Mutating an antibody Fv against a gluconate 2-dehydrogenase subunit 3 family protein

The target, from Alteromonadaceae, had this sequence: MNMSRRDALKTLMLGSGVALASSSLLSVANRVYAAVAKGEAMDLAFLKADQAKDIELMTHIILPKSAELPGAQDVAIVPFIDAVYAKLMSAEEQEKFLRGLSLVQKQFREEQGASFSQASEDARVSFISALYNLPESDKWETLKLIDLSQAPAGKEDIYHLYHFLFNLRALTLEGYFNSELVGESVTAYLPVPGPYDADMTIDENTRVWSIN

The starting Fv, numbered sequentially along each chain, was: VH: QVQLTESGPGLVAPSQSLSITCTVSGFLLSYNEIHWVRQPPGKGLEWLVVIRGLGQTSYNSALKSRLSISKDNSKSQVFLKMNSLQTDDTAMYYCARGKEMSYWGQGTTLTVSS VL: DIELTQSPATLSVTPGDSVSLSCRASQSVNNELHWYQQKSHESPRLLIKYATESMSGIPSRFSGSGSGTDFTLSINSVETEDFGMYFCQQSDDDLFTFGGGTKLEIK

Computed backbone of the complex, before any changes:
Amino acid sequence: MNMSRRDALKTLMLGSGVALASSSLLSVANRVYAAVAKGEAMDLAFLKADQAKDIELMTHIILPKSAELPGAQDVAIVPFIDAVYAKLMSAEEQEKFLRGLSLVQKQFREEQGASFSQASEDARVSFISALYNLPESDKWETLKLIDLSQAPAGKEDIYHLYHFLFNLRALTLEGYFNSELVGESVTAYLPVPGPYDADMTIDENTRVWSIN
Amino acid sequence: QVQLTESGPGLVAPSQSLSITCTVSGFLLSYNEIHWVRQPPGKGLEWLVVIRGLGQTSYNSALKSRLSISKDNSKSQVFLKMNSLQTDDTAMYYCARGKEMSYWGQGTTLTVSS
Amino acid sequence: DIELTQSPATLSVTPGDSVSLSCRASQSVNNELHWYQQKSHESPRLLIKYATESMSGIPSRFSGSGSGTDFTLSINSVETEDFGMYFCQQSDDDLFTFGGGTKLEIK
């Protein structure tokens, strides 16, 4: 079996049938993460600063930090997502993503009476978690819906909302697993006292990690 | 648009502590480092401290026993504290973004006088 | 700490002259050297980053050169708005330093 050749051909599947090669995503991640680590000034190319702030908070909900494992807050996920959309996505895909974000922000304000960034963490967690926790019957219908190249008549809001939520989650996970910090932290973190085995050896593949 | 704004007490007595705030907009503190730099009247620039995007800090060796830096990413604010102030701590205090300090605030003046 | 020595301390010139400002590091800083202009009562303004990269909006008469320990800021045909202080700064270490500055003044 040729695992490295198979891995090199992997693609990330996004809404609207968009496929991004893992090698392209890794290249973007490596450049972004190196720039942040060096302390270079990080300008946004696609997102506005207020949009990036809300997305940052959403990524913290998707991949929260725990005592045992790093979360999205320990990685430059938002600069990675910004660069992916700026460099790899069409203007049409960029517009779909921003429309979905705007819908999340609008629905949050209507429900909570405050902007997403100004509300409490508990309010943000409850709201975003409810959006992702669809009944099983709705999950299949939603996946079929967001794979369409454009929204069907009468379903524009739910199409853009879940197109955004699906792509945000997919890219958050991709950016997290492409980070050197996650690989290094998993290896160094696992030998720490507590529920982890402190005897972990160098021949274990602790740098290979997947989160479902 | 990127902006940085310093705010502080203006006048402080000797032996007291300084607390000044840098408020930023147009970028995320989570991914950008912030420096504090001071300039005594008629003198050059002196680097004080950096807080990196992920929270790591480095301090001017001569001043590190008196300095501390922290931030609140959610409020877009960086906080500088300096203890045991003396009259030669009188200066303009600036915050700046990035290791190449591409953006600077307008500065806030601290006068240490009895 | 890496020491940066700027020379000369003062340059007195007539508008239209071309000048060079020197910054010397006590050890190699590779290309991690940046140049700032500061006019009276203003914040410093980044002119050149990474020894040679001009910032957007900086007049083309400003240029940077050098690497390692010896760096130069050149101003071709000085204009009246160029008078003020010029500082270099290194970012090659966890501890950042500025040079002492060069004052560019009208002759």
């Amino acid at each position: 079996m040729n695992m490295s050749r198979r891995d090199a051909l992997k693609t990330l599947m996004l809404g609207s049938g968009v496929a991004l090669a893992s090698s392209s995503l890794l290249s973007v991640a490596n450049r972004v993460y190196a720039a942040v680590a060096k302390g270079e000034a990080m300008d946004l190319a696609f997102l506005k600063a207020d949009q990036a702030k809300d997305i940052e908070l959403m990524t913290h909900i998707i991949l929260p930090k725990s005592a045992e494992l790093p979360g999205a807050q320990d990685v430059a996920i938002v600069p990675f997502i910004d660069a992916v959309y700026a460099k790899l996505m069409s203007a049409e895909e960029q517009e779909k993503f921003l429309r979905g974000l705007s819908l999340v922000q609008k629905q949050f304000r209507e429900e909570q009476g405050a902007s997403f960034s100004q509300a409490s963490e508990d309010a943000r967690v409850s709201f975003i978690s409810a959006l992702y926790n669809l009944p099983e019957s709705d999950k299949w219908e939603t996946l079929k819906l967001i794979d369409l190249s454009q929204a069907p008549a009468g379903k524009e809001d739910i199409y853009h909302l879940y197109h955004f939520l699906f792509n945000l989650r997919a890219l958050t996970l991709e950016g997290y697993f492409n980070s050197e910090l996650v690989g290094e932290s998993v290896t160094a973190y696992l030998p720490v006292p507590g529920p982890y085995d402190a005897d972990m050896t160098i021949d274990e593949n602790t740098r290979v990690w997947s989160i479902n | 648009q990127v902006q940085l704004t310093e705010s502080g007490p203006g006048l402080v007595a000797p032996s007291q502590s300084l607390s000044i705030t840098c408020t930023v907009s147009g970028f995320l503190l989570s991914y950008n480092e912030i420096h504090w730099v001071r300039q005594p009247p008629g003198k050059g620039l002196e680097w004080l401290v950096v807080i990196r995007g992920l929270g790591q800090t480095s301090y001017n060796s001569a001043l590190k026993s008196r300095l501390s830096i922290s931030k609140d990413n959610s409020k877009s604010q960086v906080f500088l504290k300096m203890n045991s102030l003396q009259t030669d701590d009188t200066a303009m205090y600036y915050c700046a973004r990035g290791k190449e300090m591409s953006y600077w605030g307008q500065g806030t003046t601290l006068t240490v006088s009895s | 700490d890496i020491e940066l020595t700027q020379s000369p301390a003062t340059l007195s010139v007539t508008p239209g002259d071309s000048v060079s400002l020197s910054c010397r590091a006590s050890q190699s800083v590779n290309n991690e050297l940046h140049w700032y202009q500061q006019k009276s009562h203003e914040s410093p303004r980044l002119l050149i980053k990474y020894a040679t990269e001009s910032m957007s909006g900086i007049p083309s008469r400003f240029s940077g050169s050098g690497s390692g320990t010896d760096f130069t800021l050149s101003i071709n045909s000085v204009e009246t708005e160029d008078f003020g202080m010029y500082f270099c700064q290194q970012s090659d270490d966890d501890l950042f330093t500025f040079g002492g500055g060069t004052k560019l003044e009208i002759k």

All structures and outcomes below were computed predictions, and none was tested by experiment.

The first candidate changed heavy tyrosine 31 to lysine and heavy lysine 99 to arginine. Tyr31 had hydrogen-bonded to target Glu56 and rested against Ala76, Val78 and Pro79, while Lys99 had bonded to the backbone of target Lys38 and Gly39. Predicted binding was much weaker, and the Fv could not be placed reliably. Burying a charge in a largely nonpolar patch may have been costly, though the arginine could have contributed.

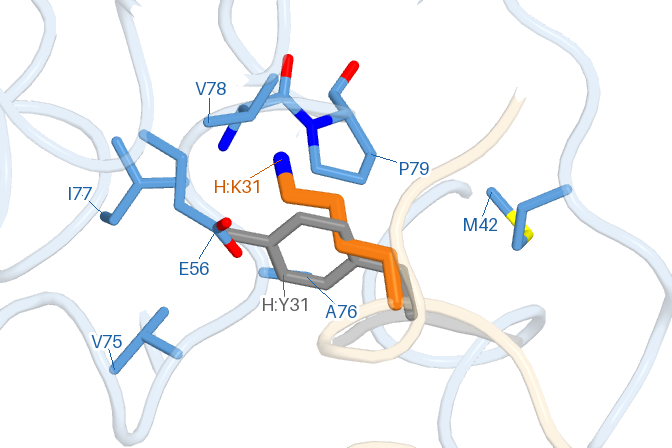
Heavy tyrosine 31 to lysine, overlaid on the earlier pose near target Glu56 and Pro79, with the old side chain gray, the new one orange and target residues blue. Here and below, any dashes link polar atoms that lie close in one sampled model; only those that persist from model to model count as bonds in the text.

The next candidate changed heavy tyrosine 31 to tryptophan and heavy arginine 52, which only grazed target Lys38, to lysine. Predicted binding was essentially unchanged, and the starting Fv remained the working design. Trp31 met target Val36 and Pro79 without bonding to Glu56, and Lys52 made no lasting contact. Another aromatic ring could apparently stand in for the tyrosine.

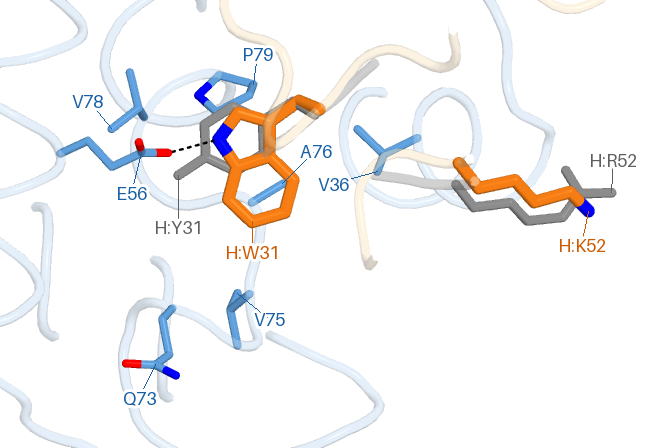
Heavy tyrosine 31 to tryptophan and arginine 52 to lysine, with target Val36, Glu56 and Pro79.

Heavy leucine 54 to tyrosine was then paired with light tyrosine 50 to phenylalanine. The leucine had brushed target Gln73 and Asp74, and the tyrosine had brushed Glu40. This candidate scored above the start and became the working design. Heavy Tyr54 lay against target Val36 and Asp74 and hydrogen-bonded to the Ala76 backbone, while light Phe50 settled against Glu40. Either closer fit could have supplied the gain.

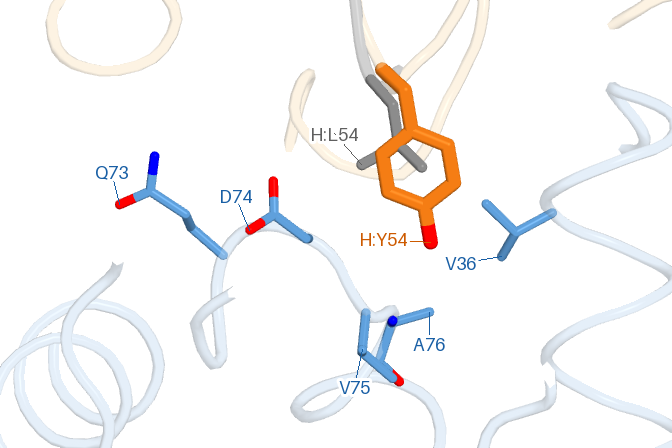
Heavy leucine 54 to tyrosine, with target Val36, Asp74 and Ala76.

Heavy tyrosine 31 to phenylalanine came with heavy glycine 98 to tryptophan. Tyr31 now touched target Met42 as well as its earlier partners, and Gly98 sat at the edge of contact with Gly39 and Ala41. The result was a large predicted loss, with no dependable model of the complex. A bulky ring may have found no room where glycine had been, although Phe31 also lacked the hydroxyl that bonded to Glu56.

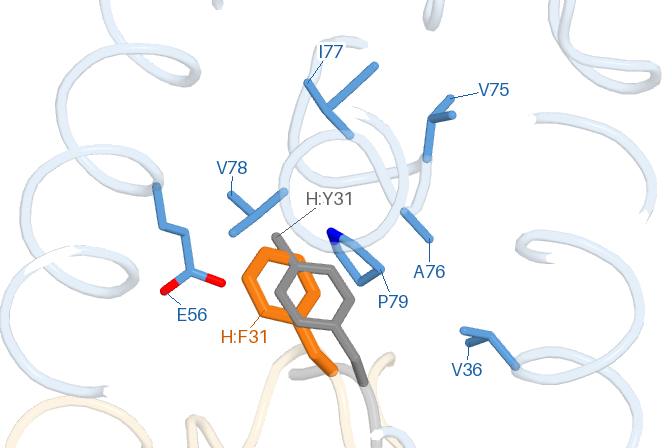
Heavy tyrosine 31 to phenylalanine, overlaid on the earlier pose near target Glu56, Val78 and Pro79.

Another candidate changed heavy phenylalanine 27 to tyrosine and heavy asparagine 32 to methionine. Phe27 had scarcely reached target Ala49, whereas Asn32 had lain against Met42 and hydrogen-bonded to its backbone. The pair was expected to hurt binding badly. Tyr27 reached target Met42, Asp43 and Leu44, and heavy Arg97 picked up a bond to the Met42 backbone, but Met32 held no stable contact. The new contacts perhaps could not make up for losing the asparagine's amide.

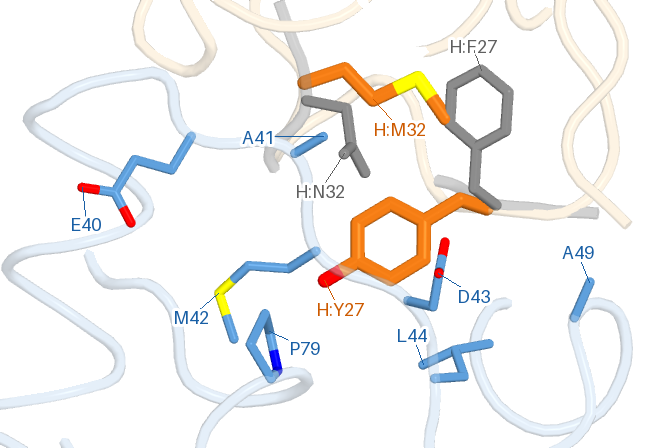
Heavy phenylalanine 27 to tyrosine and asparagine 32 to methionine, with target Met42, Asp43 and Leu44.

Heavy glutamate 33 to glycine and heavy lysine 99 to glycine were tried together. Both residues had touched target Gly39, and Lys99 had also lain along Lys38. The candidate scored far below the working design. Gly99 kept the backbone hydrogen bond to Gly39, but the packing at both positions vanished, and a new salt bridge from light Glu32 to target Lys38 did not compensate. The glycines probably left gaps and loosened the binding loops.

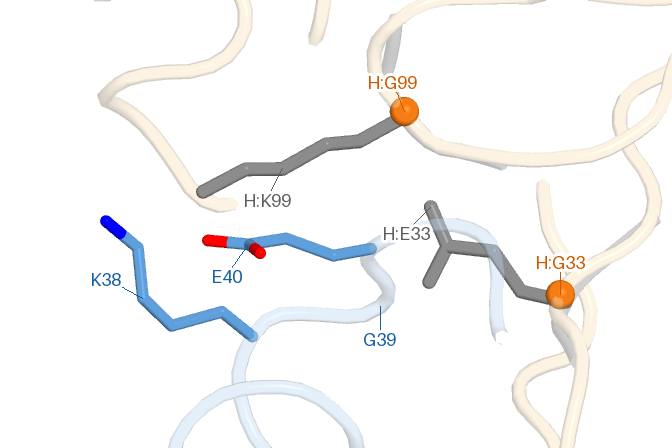
Heavy lysine 99 to glycine and glutamate 33 to glycine, with target Lys38, Gly39 and Glu40.

Heavy leucine 28, which rested on target Ala52 and Lys53, was next changed to tyrosine, along with heavy tyrosine 31 to tryptophan at the patch around Pro79. Predicted binding was sharply reduced, and the position of the Fv became uncertain. Since Trp31 had been tolerated in an earlier background, suspicion fell on Tyr28, or on crowding between the two enlarged side chains.

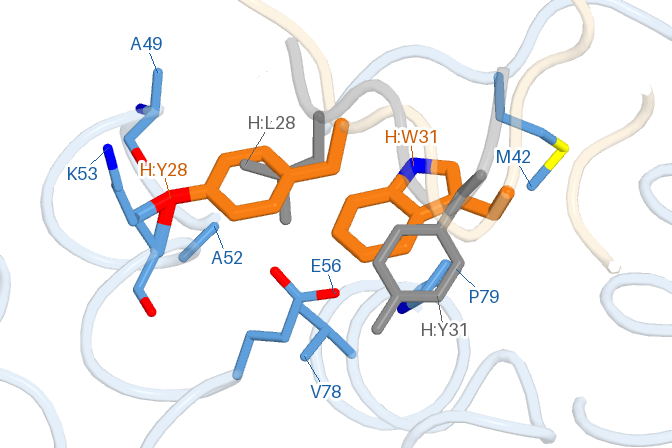
Heavy tyrosine 31 to tryptophan and leucine 28 to tyrosine, with target Ala52, Lys53 and Pro79.

The following candidate changed heavy glutamate 33 to alanine and heavy serine 102 to aspartate. Glu33 had pressed against target Gly39, and Ser102 had just reached Ala41. Predicted binding was stronger, and both mutations entered the working design. Ala33 kept the Gly39 contact, while Asp102 stayed peripheral. Heavy Tyr31 gave up target Glu56 and Ala76 and gained Leu44, and heavy Tyr54 added Ala37 and Val75. A methyl group may have suited the close approach to Gly39 better than a carboxylate, but neither mutation was tested alone.

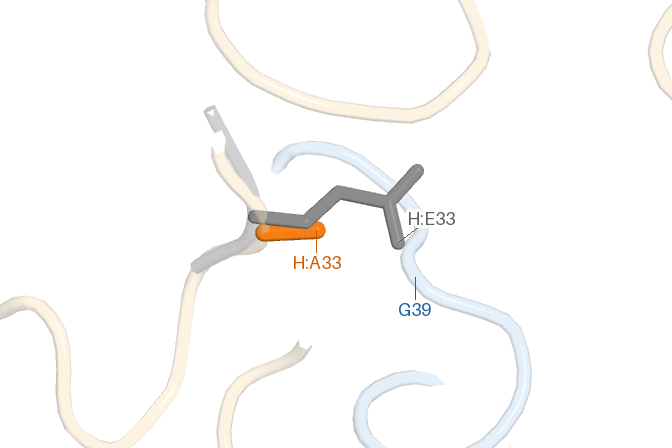
Heavy glutamate 33 to alanine, with target Gly39.

Heavy asparagine 32 to aspartate was combined with heavy alanine 33 to asparagine, altering the residues that faced target Met42 and Gly39. A large predicted loss followed. Both new residues kept the old contacts, so local contacts did not explain it. Heavy Tyr31, however, left target Met42 and Leu44 and returned to Glu56 and Ala76. An added negative charge near target Glu40 and Asp43, or extra bulk at heavy position 33, may have shifted the fit.

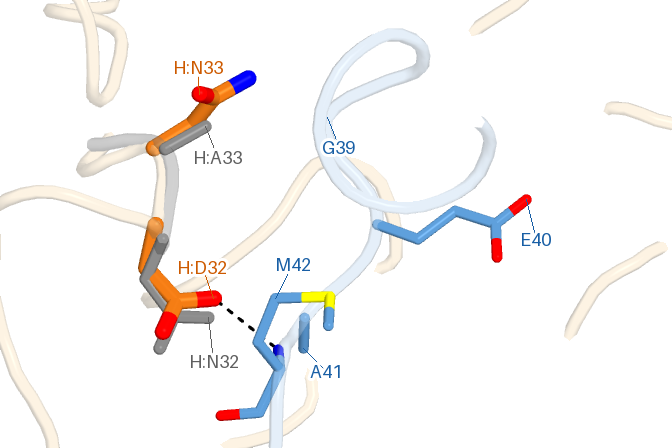
Heavy asparagine 32 to aspartate and alanine 33 to asparagine, with target Gly39 through Met42.

Heavy tyrosine 54 to serine was tested with heavy aspartate 102 to tyrosine. Tyr54 had spanned target Val36, Ala37 and Asp74 through Ala76, while Asp102 had only skimmed Ala41. The candidate scored below the working design. Neither new residue kept hold of the target, and heavy Tyr31 again traded Leu44 for Glu56 and Ala76. Serine was probably too short to cover the surface, though Tyr102 may have shared the cost.

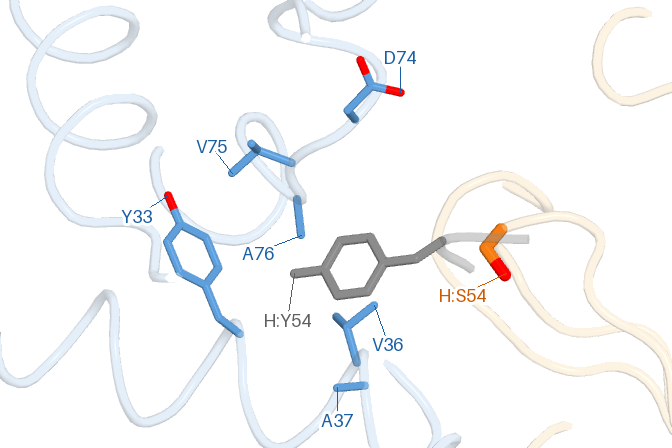
Heavy tyrosine 54 to serine, with target Val36, Ala37 and Asp74 through Ala76.

A further candidate changed heavy leucine 28 to lysine and heavy asparagine 32 to phenylalanine. Leu28 had lain against target Ala52, Lys53 and Glu56, and Asn32 had held the Met42 backbone. Predicted binding was far weaker, and no trustworthy placement emerged. Lys28 might have been repelled by target Lys53, and the phenylalanine side chain could not have made the asparagine's hydrogen bond.

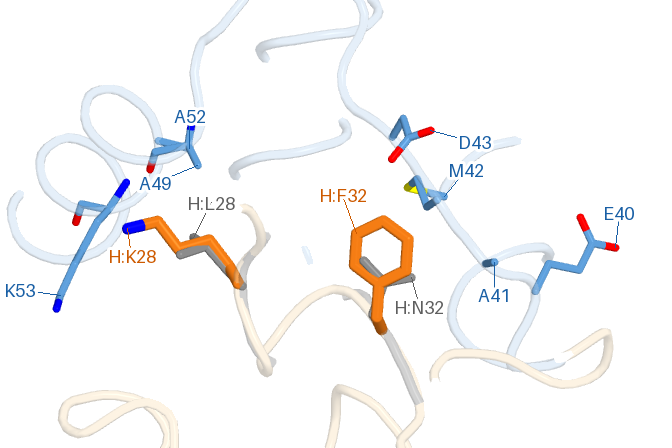
Heavy leucine 28 to lysine and asparagine 32 to phenylalanine, overlaid on the earlier pose near target Met42, Ala52 and Lys53.

Heavy serine 30 to threonine accompanied heavy tyrosine 31 to glutamate. Ser30 had hydrogen-bonded to target Glu56, and Tyr31 had nestled against Met42, Leu44 and Pro79. These mutations were expected to hurt considerably. Thr30 preserved the bond, but Glu31 no longer reached Leu44, and heavy Leu28 lost touch with Glu56. The likelier cause was a carboxylate sitting among nonpolar side chains on an acidic part of the target.

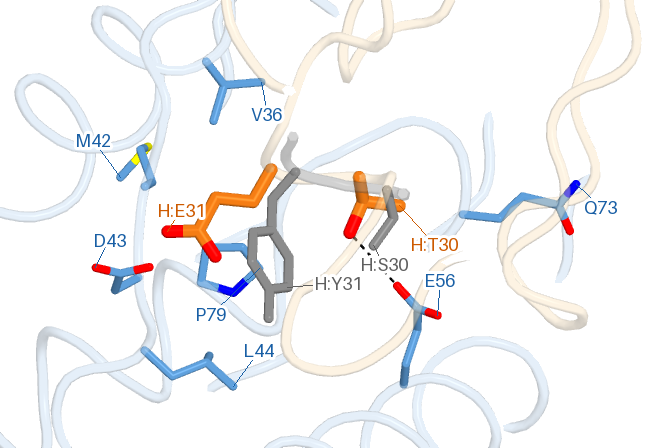
Heavy tyrosine 31 to glutamate and serine 30 to threonine, with target Met42, Leu44, Glu56 and Pro79.

Heavy tyrosine 54 to leucine and light phenylalanine 50 to tyrosine then restored two starting residues. Heavy Tyr54 had covered target Val36, Ala37 and Asp74 through Ala76, while light Phe50 had by now drifted out of contact. Predicted binding was improved, and this became the working design. Heavy Leu54 sat against target Asp74 and Val75, and light Tyr50 grazed Glu40. The reduced contact did not explain the gain. Because the opposite exchange had helped earlier, the preference may have depended on heavy Ala33 and Asp102, or reflected variability in the predictions.

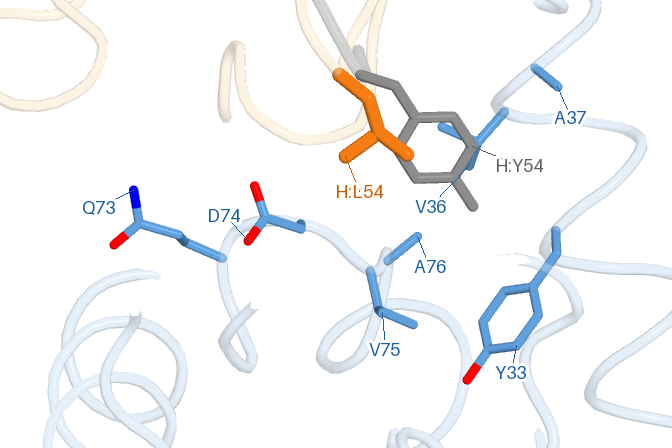
Heavy tyrosine 54 to leucine, with target Val36, Asp74 and Val75.

Heavy leucine 54, beside target Asp74 and Val75, was changed to glutamine, together with heavy aspartate 102 to serine near Ala41. This candidate scored far below the working design. Gln54 made only glancing contact, and Ser102 remained marginal. Heavy Tyr31 left target Met42 and Leu44 for Glu56 and Ala76, and heavy Arg97 lost its bond to the Met42 backbone. A polar amide probably suited Val75 less well than leucine, but Asp102 may also have supported the interface indirectly.

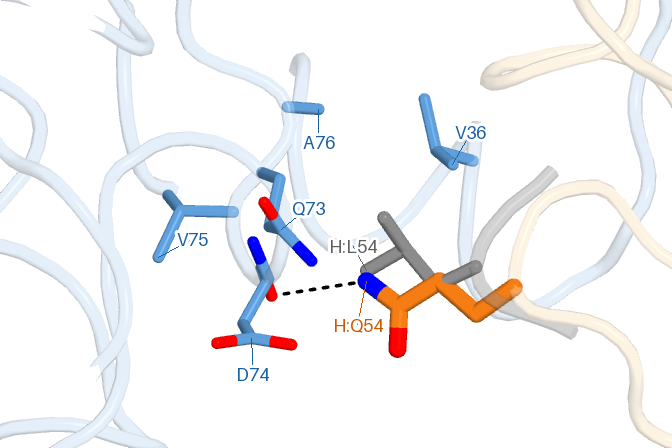
Heavy leucine 54 to glutamine, with target Asp74 and Val75.

Heavy tyrosine 31 to leucine was paired with heavy leucine 54 to lysine. The old residues had touched target Met42, Leu44 and Pro79, and target Asp74 and Val75, respectively. Predicted binding was greatly reduced. Leu31 retained only Pro79, and Lys54 merely brushed Asp74 without forming a salt bridge. Despite new contacts elsewhere, including a hydrogen bond from heavy Ser76 to target Lys53, the loss of nonpolar packing at both sites likely dominated.

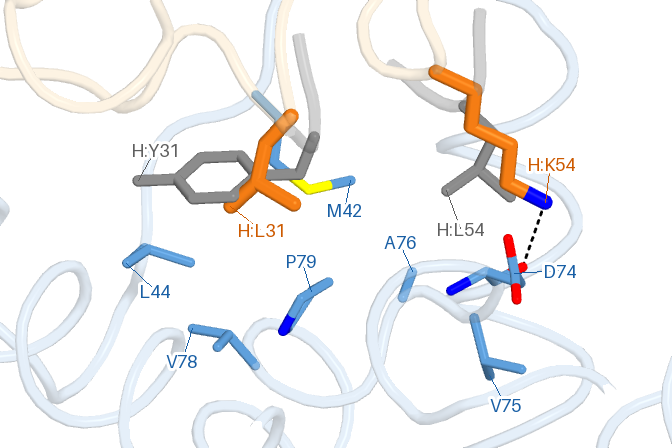
Heavy tyrosine 31 to leucine and leucine 54 to lysine, with target Met42, Leu44, Asp74, Val75 and Pro79.

The best design overall differed from the start only by heavy glutamate 33 to alanine and heavy serine 102 to aspartate. It scored far above the starting Fv and had a confidently modelled interface. Its sequence was: VH: QVQLTESGPGLVAPSQSLSITCTVSGFLLSYNAIHWVRQPPGKGLEWLVVIRGLGQTSYNSALKSRLSISKDNSKSQVFLKMNSLQTDDTAMYYCARGKEMDYWGQGTTLTVSS VL: DIELTQSPATLSVTPGDSVSLSCRASQSVNNELHWYQQKSHESPRLLIKYATESMSGIPSRFSGSGSGTDFTLSINSVETEDFGMYFCQQSDDDLFTFGGGTKLEIK

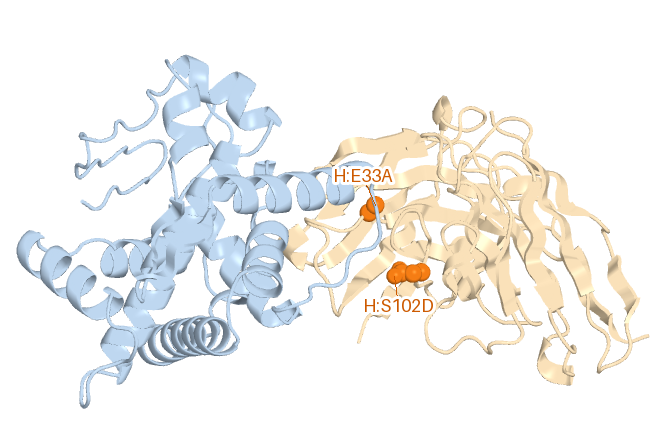
The final complex, with the target pale blue, the Fv pale orange and the side chains that differ from the start as orange spheres.

The predictions favored a binder whose heavy chain gripped the target loop from Gly39 to Leu44. Heavy Asn32, Arg97, Lys99 and Glu100 hydrogen-bonded to that loop's backbone, Arg97 formed a salt bridge with Asp43, and the small Ala33 fitted against Gly39, with Asp102 at the margin. Heavy position 31 appeared to need a large aromatic ring, with tyrosine meeting target Met42, Leu44 and Pro79 in the best design; its bond to Glu56 was dispensable. Heavy Leu28 supplied nonpolar contact near target Ala52 and Lys53, Ser30 offered a hydroxyl to Glu56, and position 54 favored leucine or tyrosine beside Asp74 and Val75.

Since mutations came in pairs, the warnings were less certain for any single residue. On the heavy chain, the predictions argued against charge at position 31, serine, glutamine or lysine at 54, tyrosine or lysine at 28, replacement of Asn32, bulk at 98, and glycines at 33 and 99.